Minibinder design against a Copia-like retrotransposon N-terminal domain

The chemical problem at this site was how to cover a surface of mixed character. Leucines, isoleucines and prolines lay along short helices and their neighboring loops, interspersed with polar and charged groups that are costly to bury without a partner. The target was a retrotransposon Copia-like N-terminal domain-containing protein from the flowering plants (Mesangiospermae), and the binder was a helical protein of 92 residues. All structures and binding effects described here came from computation rather than measurement.

Target sequence: MSLPPSSNTSSPTTKNVTPPSKTTPSLLVISNITSLIPIKLSSNNYLLWQSLFEPILRGHKLMQLLDGTIPALVPVTSPWYEKDQLLLSWINATLSESILPYIVGISSAKKAWDLLQQRYASVTPTYVISLK

Starting binder sequence: SSEENRALIERLRREGFLTAEDADRLLDLAAEDDDPEQVRALLEALPRQREAAKEYGYPEETQEHSRRDLSKALIATLRGRRDERRRREAAQ

Computed backbone of the complex, before any changes:
Amino acid sequence: MSLPPSSNTSSPTTKNVTPPSKTTPSLLVISNITSLIPIKLSSNNYLLWQSLFEPILRGHKLMQLLDGTIPALVPVTSPWYEKDQLLLSWINATLSESILPYIVGISSAKKAWDLLQQRYASVTPTYVISLK
Amino acid sequence: SSEENRALIERLRREGFLTAEDADRLLDLAAEDDDPEQVRALLEALPRQREAAKEYGYPEETQEHSRRDLSKALIATLRGRRDERRRREAAQ
């Protein structure tokens, strides 16, 4: 029997009763991403969708997941894993239903982001925004 | 509620979210847009982004840059919606 690091809930006092927002002090406390990104990505609004995401990415220090600093597949042992999966969930929550099939099975925020940029930024011609 | 959107744009201008030039452009575009609820949701993103920045302590330079980028993207998006609608109407 392995003594799993799952006993690693050694700070379990933070996990009782508290809604998800309290048990994730190191995670972003955005209870509803769609209040900050009030659109669903479609073929015609990539620039707006990306522009709504950008201040969130910068302010919560998530740009490293998307700019190539962090490898695209983030292992569960990485200090970035929790943020990667959170960002991936925000990306998925802001996609229209017609787009969701293209990213089904993608388990990395960077892979999802890059695929969406590749697919939809070229439809919005001359002003693809660099994530620097 | 097109009238609510006009009032919101004017409030956003007074509160420093929009330059006068951008507010004037948005007033015209919002009045012509056929989805006032979507326009309202997008306009409300500006103050929500400021509240998030205050909550998380974003540097002011980052906040202003983000507001300018978002305002430009919003204007471009509403302009594109207008142009697409006008093309469709002209083709009929």

The starting design, which served as the first lead, met the target with its third and fourth helices and the loop between them. Helix 3 lay against target S35, P38 and I39 and reached L48, L52, P55 and H60. The loop touched target G59 and H60, and helix 4 ran past R58, P55, L52 and L48. Each mutant was made from the current lead and compared with it.

The predicted effect of L to N at position 74 was strongly unfavorable. Binder L74, on helix 4, had only grazed target L48, and the mutant had no reliable bound pose. So light a contact hardly explained the loss, though the leucine may also have supported the binder's own helical packing in a way that polar asparagine could not.

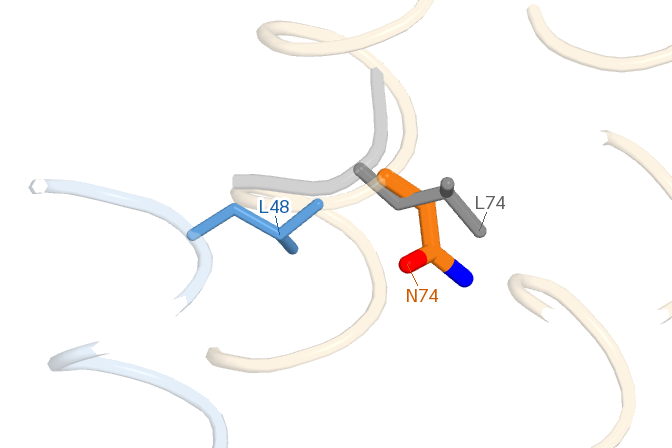
L to N at position 74, overlaid on the earlier pose near target L48, with the old side chain gray, the new one orange and target residues blue. These views use one predicted model apiece and draw its polar contacts as dashes; the discussion ignores those that don't recur across predictions.

Combining L to M at position 70 with A to F at position 73 severely compromised predicted affinity. These helix 4 residues had rested on target L52 and L48 respectively, and again no convincing pose emerged. A phenyl ring may have crowded the space that alanine occupied, but neither replacement was tested alone.

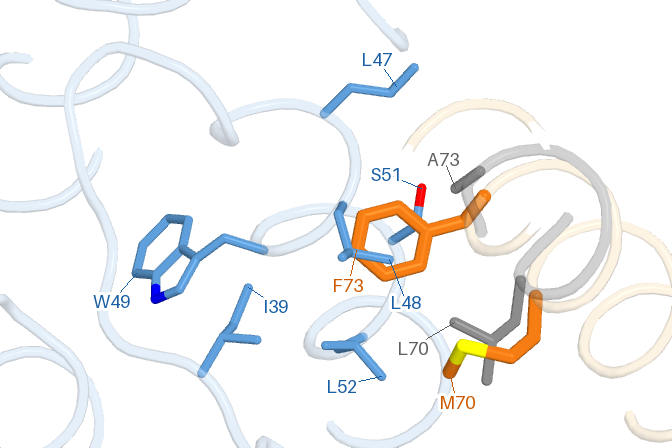
L to M at position 70 and A to F at position 73, overlaid on the earlier pose near target L47, L48, S51 and L52.

With T to W at position 77 in place, the binder far outperformed the current lead in the prediction. Threonine had touched only target L48, whereas the indole, farther-reaching and largely nonpolar, covered both L48 and N45. Elsewhere, binder Q49 gave up target P55 and hydrogen-bonded to the L36 backbone, while binder A52 met target L36 and binder A73 met L47. The large ring probably helped seat the whole interface. This mutant became the lead.

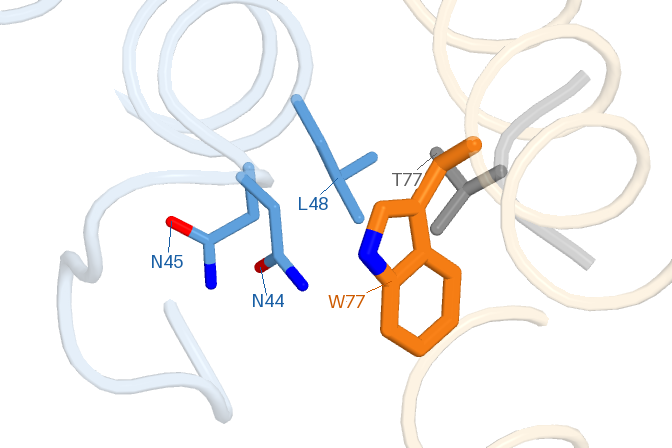
T to W at position 77, with target N44, N45 and L48.

When it also carried L to F at position 70, the binder was expected to outbind the current lead. Leucine had lain against target S51 and L52, and phenylalanine instead bridged L48 and L52, a plausibly better match for a nonpolar side chain. Binder L74 also settled onto L48. The gain came even though binder Y58 lost its packing and hydrogen bond with target H60. F70 was carried forward alongside W77.

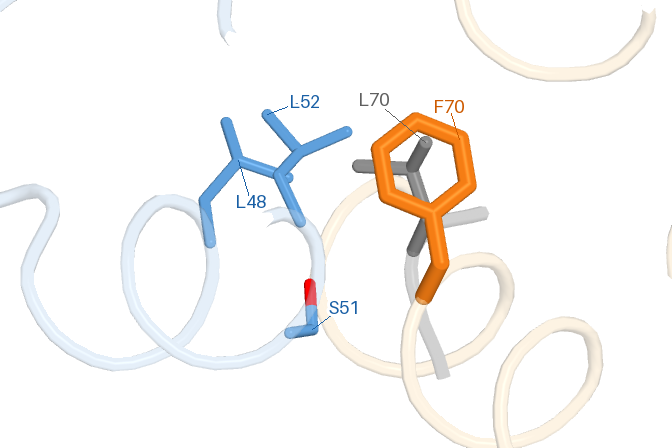
L to F at position 70, with target L48, S51 and L52.

For W to M at position 77, the computed verdict was strongly destabilizing for binding. Methionine kept target L48 but lost N45. Binder Q38 lost a hydrogen bond it had by then formed to the backbone of target P38, and binder Y56 left target H60, although binder Y58 regained it. Since threonine had also fallen short, the position seemed to need the breadth of the indole as well as hydrophobicity.

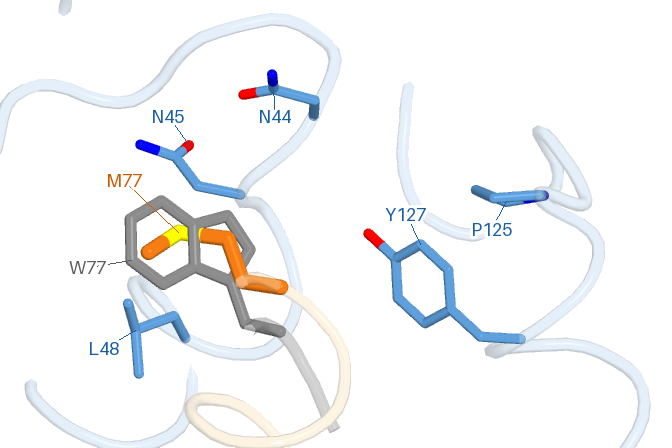
W to M at position 77, with target N44, N45, L48, P125 and Y127.

The predicted effect of R to F at position 87 was essentially null. Neither side chain, near the end of helix 4, held a lasting contact with the target. Binder Y58 recovered its hydrogen bond to target H60 without evident benefit, and the lead was unchanged.

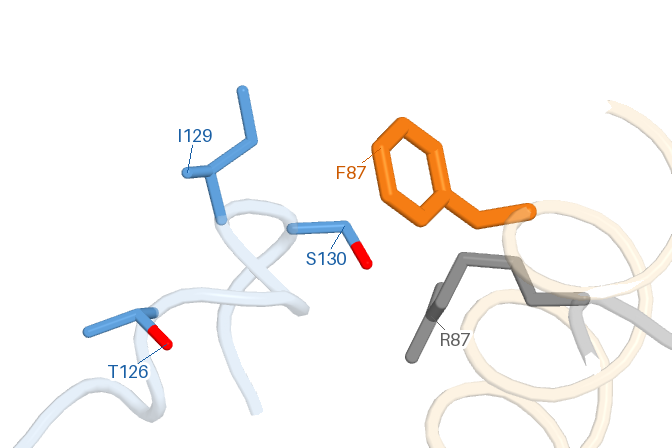
R to F at position 87, with target T126, I129 and S130.

Replacing F with K at position 70 compromised predicted affinity. Lysine lay against target S51 and L52, much as leucine had, and gave up L48. Binder L42 gained target P38, but the hydrogen bond from binder Q38 disappeared. Lysine's methylenes could apparently supply some packing, while a slender, charged side chain covered the leucines less well than a ring.

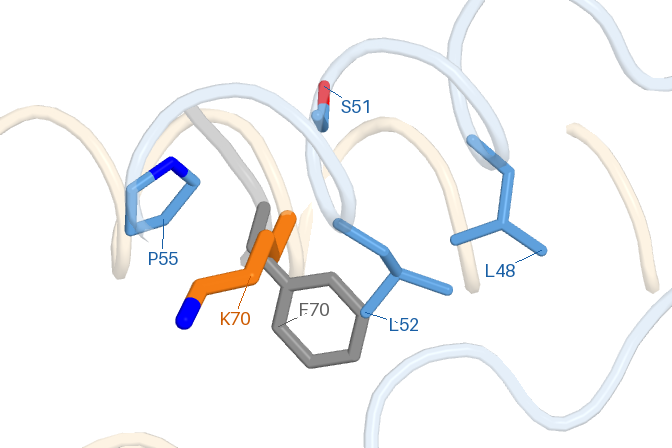
F to K at position 70, with target L48, S51, L52 and P55.

With L to R at position 42 and F to Y at position 70 in place, the modelled binder fell far below the current lead. Binder L42, on helix 3, had packed against target I39 and L48, but arginine merely brushed N45 and L48. Tyrosine retained both of the target leucines and added S51. The pose shifted, separating binder Q38 and A41 from target P38 and binder Y58 from G59. Putting a charge into a nonpolar contact was a plausible cause, though the added hydroxyl could not be excluded.

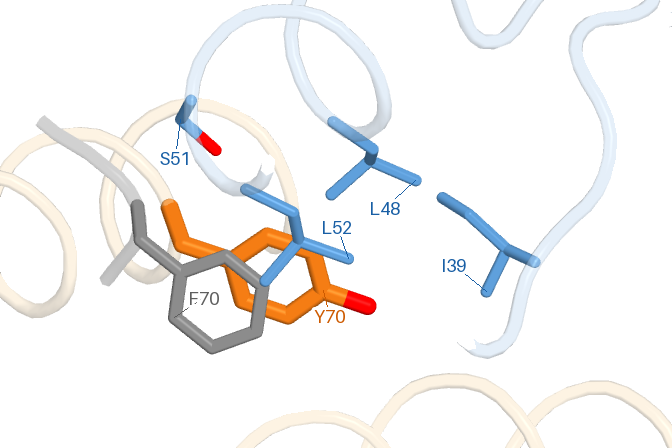
F to Y at position 70, with target I39, L48, S51 and L52.

Carrying T to W at position 62, the binder was expected to track the current lead closely. Threonine, early in helix 4, had scarcely reached target R58, and tryptophan lay against both E54 and R58. Covering these flexible, charged side chains evidently offered little, and the replacement was not kept.

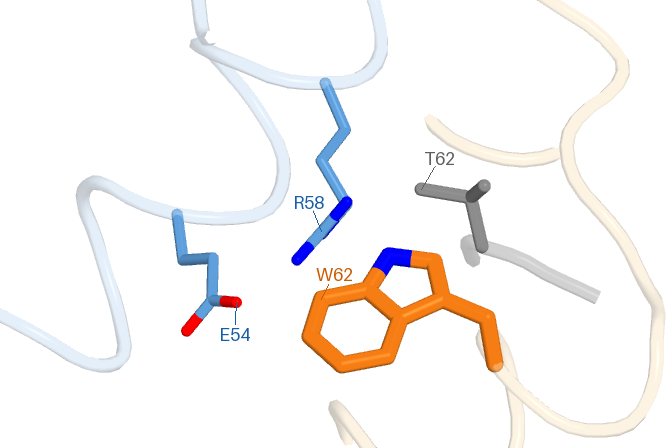
T to W at position 62, with target E54 and R58.

For E to K at position 55 together with Y to G at position 56, the computed verdict was neutral. Binder position 55 had no persistent target contact with either charge. Binder Y56 had packed on target H60, whereas glycine only skimmed K61. The pose moved, and binder L42 took up target P38 as A45 left it, while binder Q49 traded target L36 for P55. These exchanges may have offset one another, and the lead stayed as it was.

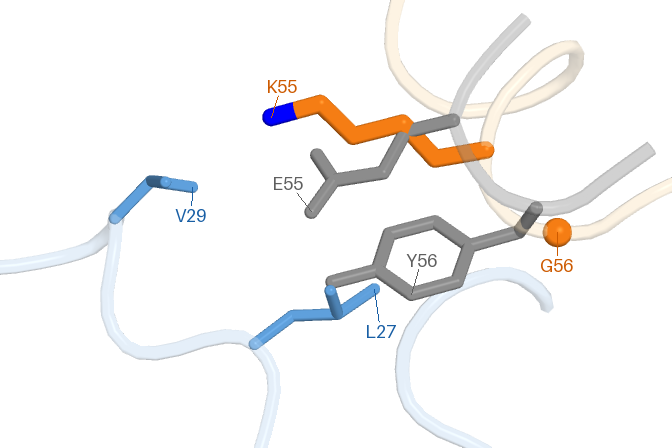
E to K at position 55 and Y to G at position 56, with the old binder overlaid on the new pose near target L27 and V29.

The predicted effect of Y to F at position 58 was strongly unfavorable. This binder loop residue still packed on target G59 and even added R58. Farther away, binder Q38 and A45 lost target P38, and binder Q49 lost its hydrogen bond to the L36 backbone while gaining P55. The tyrosine hydroxyl had no hydrogen bond to the target in the current lead, so local contacts did not explain why its removal mattered.

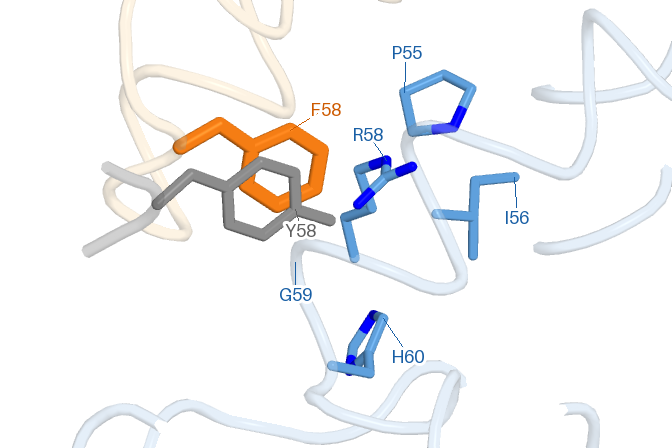
Y to F at position 58, with target P55, I56, R58, G59 and H60.

Replacing D with E at position 69 left predicted affinity about the same. The aspartate on helix 4 had sat near the like charge of target E54, and glutamate instead lightly touched S51. Any repulsion was probably mild, and D69 was retained.

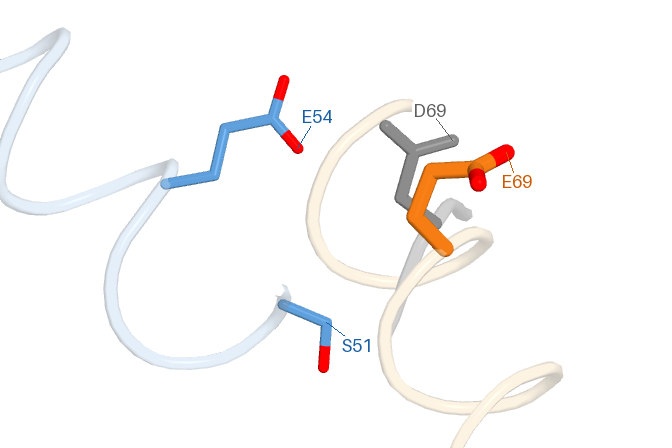
D to E at position 69, with target S51 and E54.

With F to D at position 70 in place, the binder was predicted to underperform the current lead by a wide margin. The ring spanning target L48 and L52 was gone, and no dependable pose remained. Aspartate fared worse than lysine, plausibly because it brought its charge close to the leucines with almost no hydrocarbon to cover them.

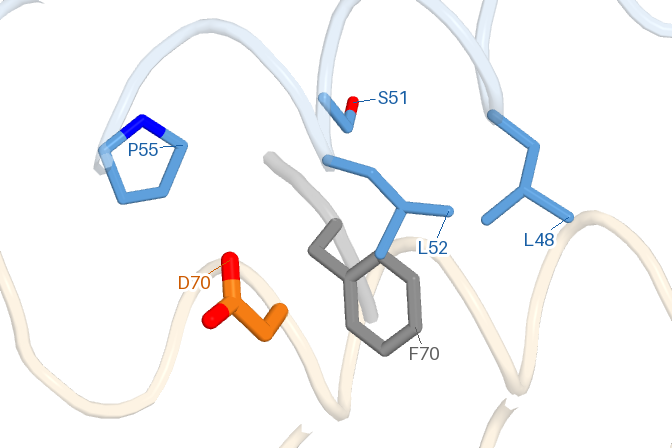
F to D at position 70, with target L48, S51, L52 and P55.

When it carried both Y to F at position 58 and E to K at position 84, the binder was expected to fall well short of the current lead. Position 84 had no stable target contact before or after, and binder F58 kept target G59. Binder Q38 again lost its hydrogen bond, and binder Q49 stopped packing on target L36. Because F58 alone had produced a similarly large loss, it was the likely cause here.

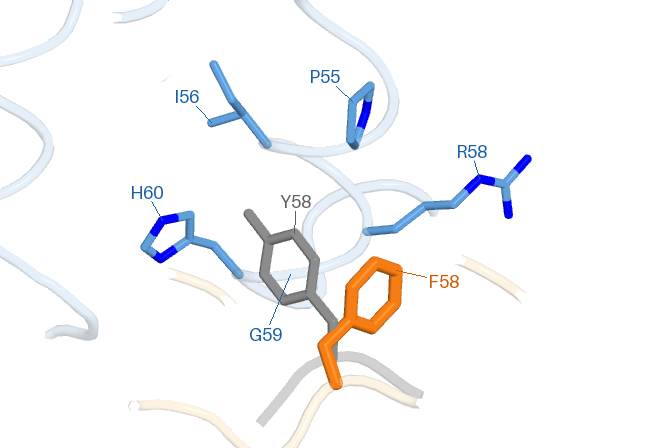
Y to F at position 58 in the double mutant, with target P55, I56, R58, G59 and H60.

For Q to V at position 38, the computed verdict was destabilizing. The glutamine on helix 3 had hydrogen-bonded to the backbone of target P38, while valine, shorter and without a polar side-chain group, only grazed I39. This was the most direct evidence that the bond contributed, since its other disappearances had accompanied replacements elsewhere.

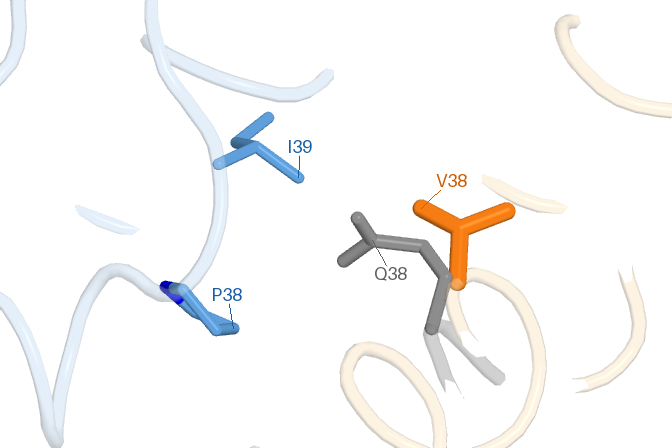
Q to V at binder position 38, with target P38 and I39.

The predicted effect of Y to N at position 56 was negligible. Tyrosine's packing on target H60 gave way to glancing contacts with P25, S26, V29 and H60. As the glycine mutant had suggested, this end of helix 3 did not appear to need a ring. The lead kept Y56.

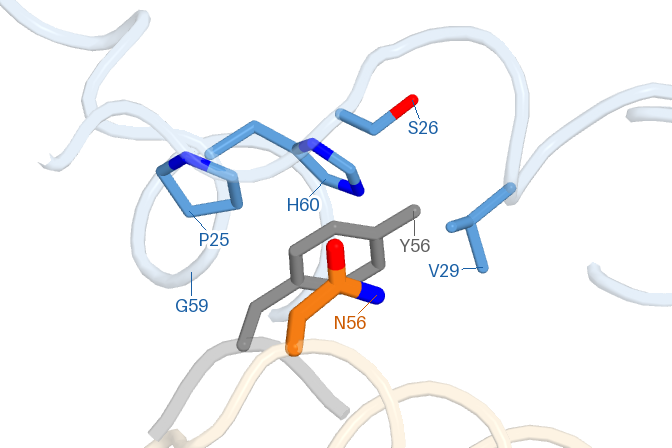
Y to N at position 56, with target P25, S26, V29, G59 and H60.

Pairing A to Y at position 52 with T to I at position 62 boosted predicted affinity. Binder A52, on helix 3, had reached only target L36. Tyrosine packed against L28, L36 and H60 and hydrogen-bonded to H60, using both its ring and its hydroxyl. Isoleucine turned a faint contact with target R58 into packing on P55 and R58, and binder Q49 gained target I56. Both replacements looked chemically suitable, but their contributions could not be separated. They entered the lead together.

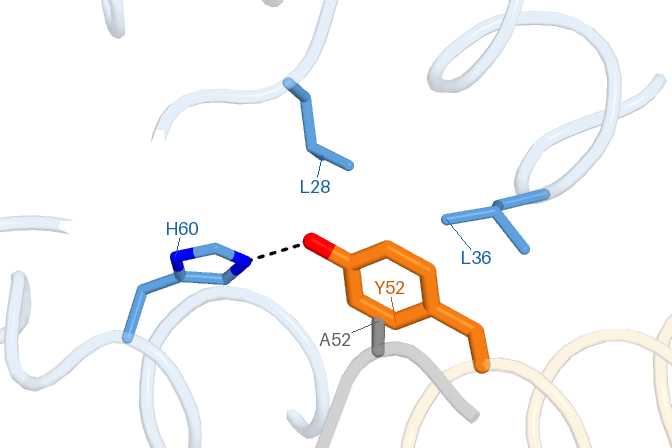
A to Y at position 52, with target L28, L36 and H60.

With L to F at position 42 in place, the modelled binder underperformed the current lead. Phenylalanine contacted the same target residues, I39 and L48, and binder A45 gained target L52, but binder Q38 lost its hydrogen bond. The bulkier ring may have nudged helix 3 out of position without covering anything new itself.

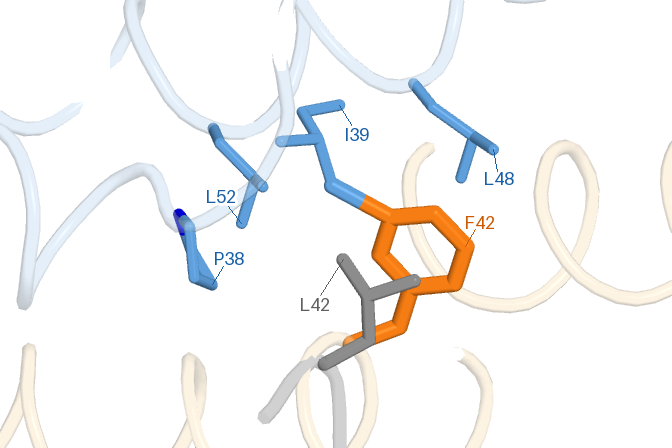
L to F at position 42, with target P38, I39, L48 and L52.

Carrying Y to L at position 56 and Y to W at position 58, the binder was expected to stay level with the current lead. Leucine barely reached target H60, where tyrosine had packed. Tryptophan extended the loop's contact from target G59 to I56 and H60 and hydrogen-bonded to the G59 backbone. Tryptophan and tyrosine both have a hydrogen-bond donor that phenylalanine lacks, which might explain the tolerance, although W58 was never tested alone. The pair was not adopted.

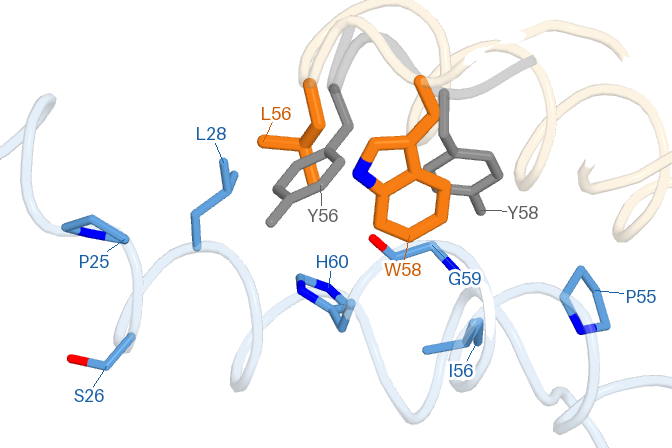
Y to L at position 56 and Y to W at position 58, with target residues including I56, G59 and H60.

The best design overall carried Y52, I62, F70 and W77. It was predicted to bind far better than the starting design, with a confidently modelled interface.

Final binder sequence: SSEENRALIERLRREGFLTAEDADRLLDLAAEDDDPEQVRALLEALPRQREYAKEYGYPEEIQEHSRRDFSKALIAWLRGRRDERRRREAAQ

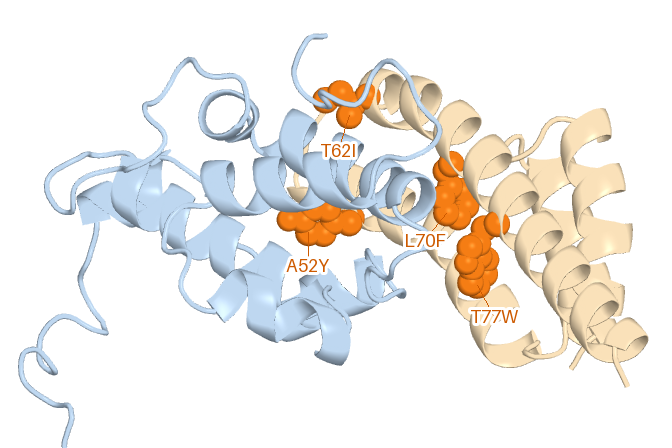
The final complex, with the target pale blue, the binder pale orange and side chains that differ from the start as orange spheres.

The predictions favored a binder that enclosed target L48 and its neighbors in nonpolar side chains. That meant tryptophan at binder position 77, against target I39, N45 and L48, and phenylalanine at 70, across L48 and L52, supported by leucines at 42 and 74 and with alanine left at 73. They also favored glutamine at binder position 38 for its bond to the target backbone, and the final model showed binder R48 and Q49 making backbone hydrogen bonds too, though neither was varied. Toward the other end of the site, they favored tyrosine at 52, facing target L28, L36 and H60, together with isoleucine at 62, over P55 and R58. Position 58 did well with tyrosine and tolerated tryptophan in one pairing, while the replacements tried at 55, 56, 69 and 87 made little difference. The predictions argued against charge at 70, asparagine at 74, smaller residues at 77, valine at 38 and phenylalanine at 42 or 58, and, less certainly because they came in pairs, against arginine at 42 and a large ring at 73.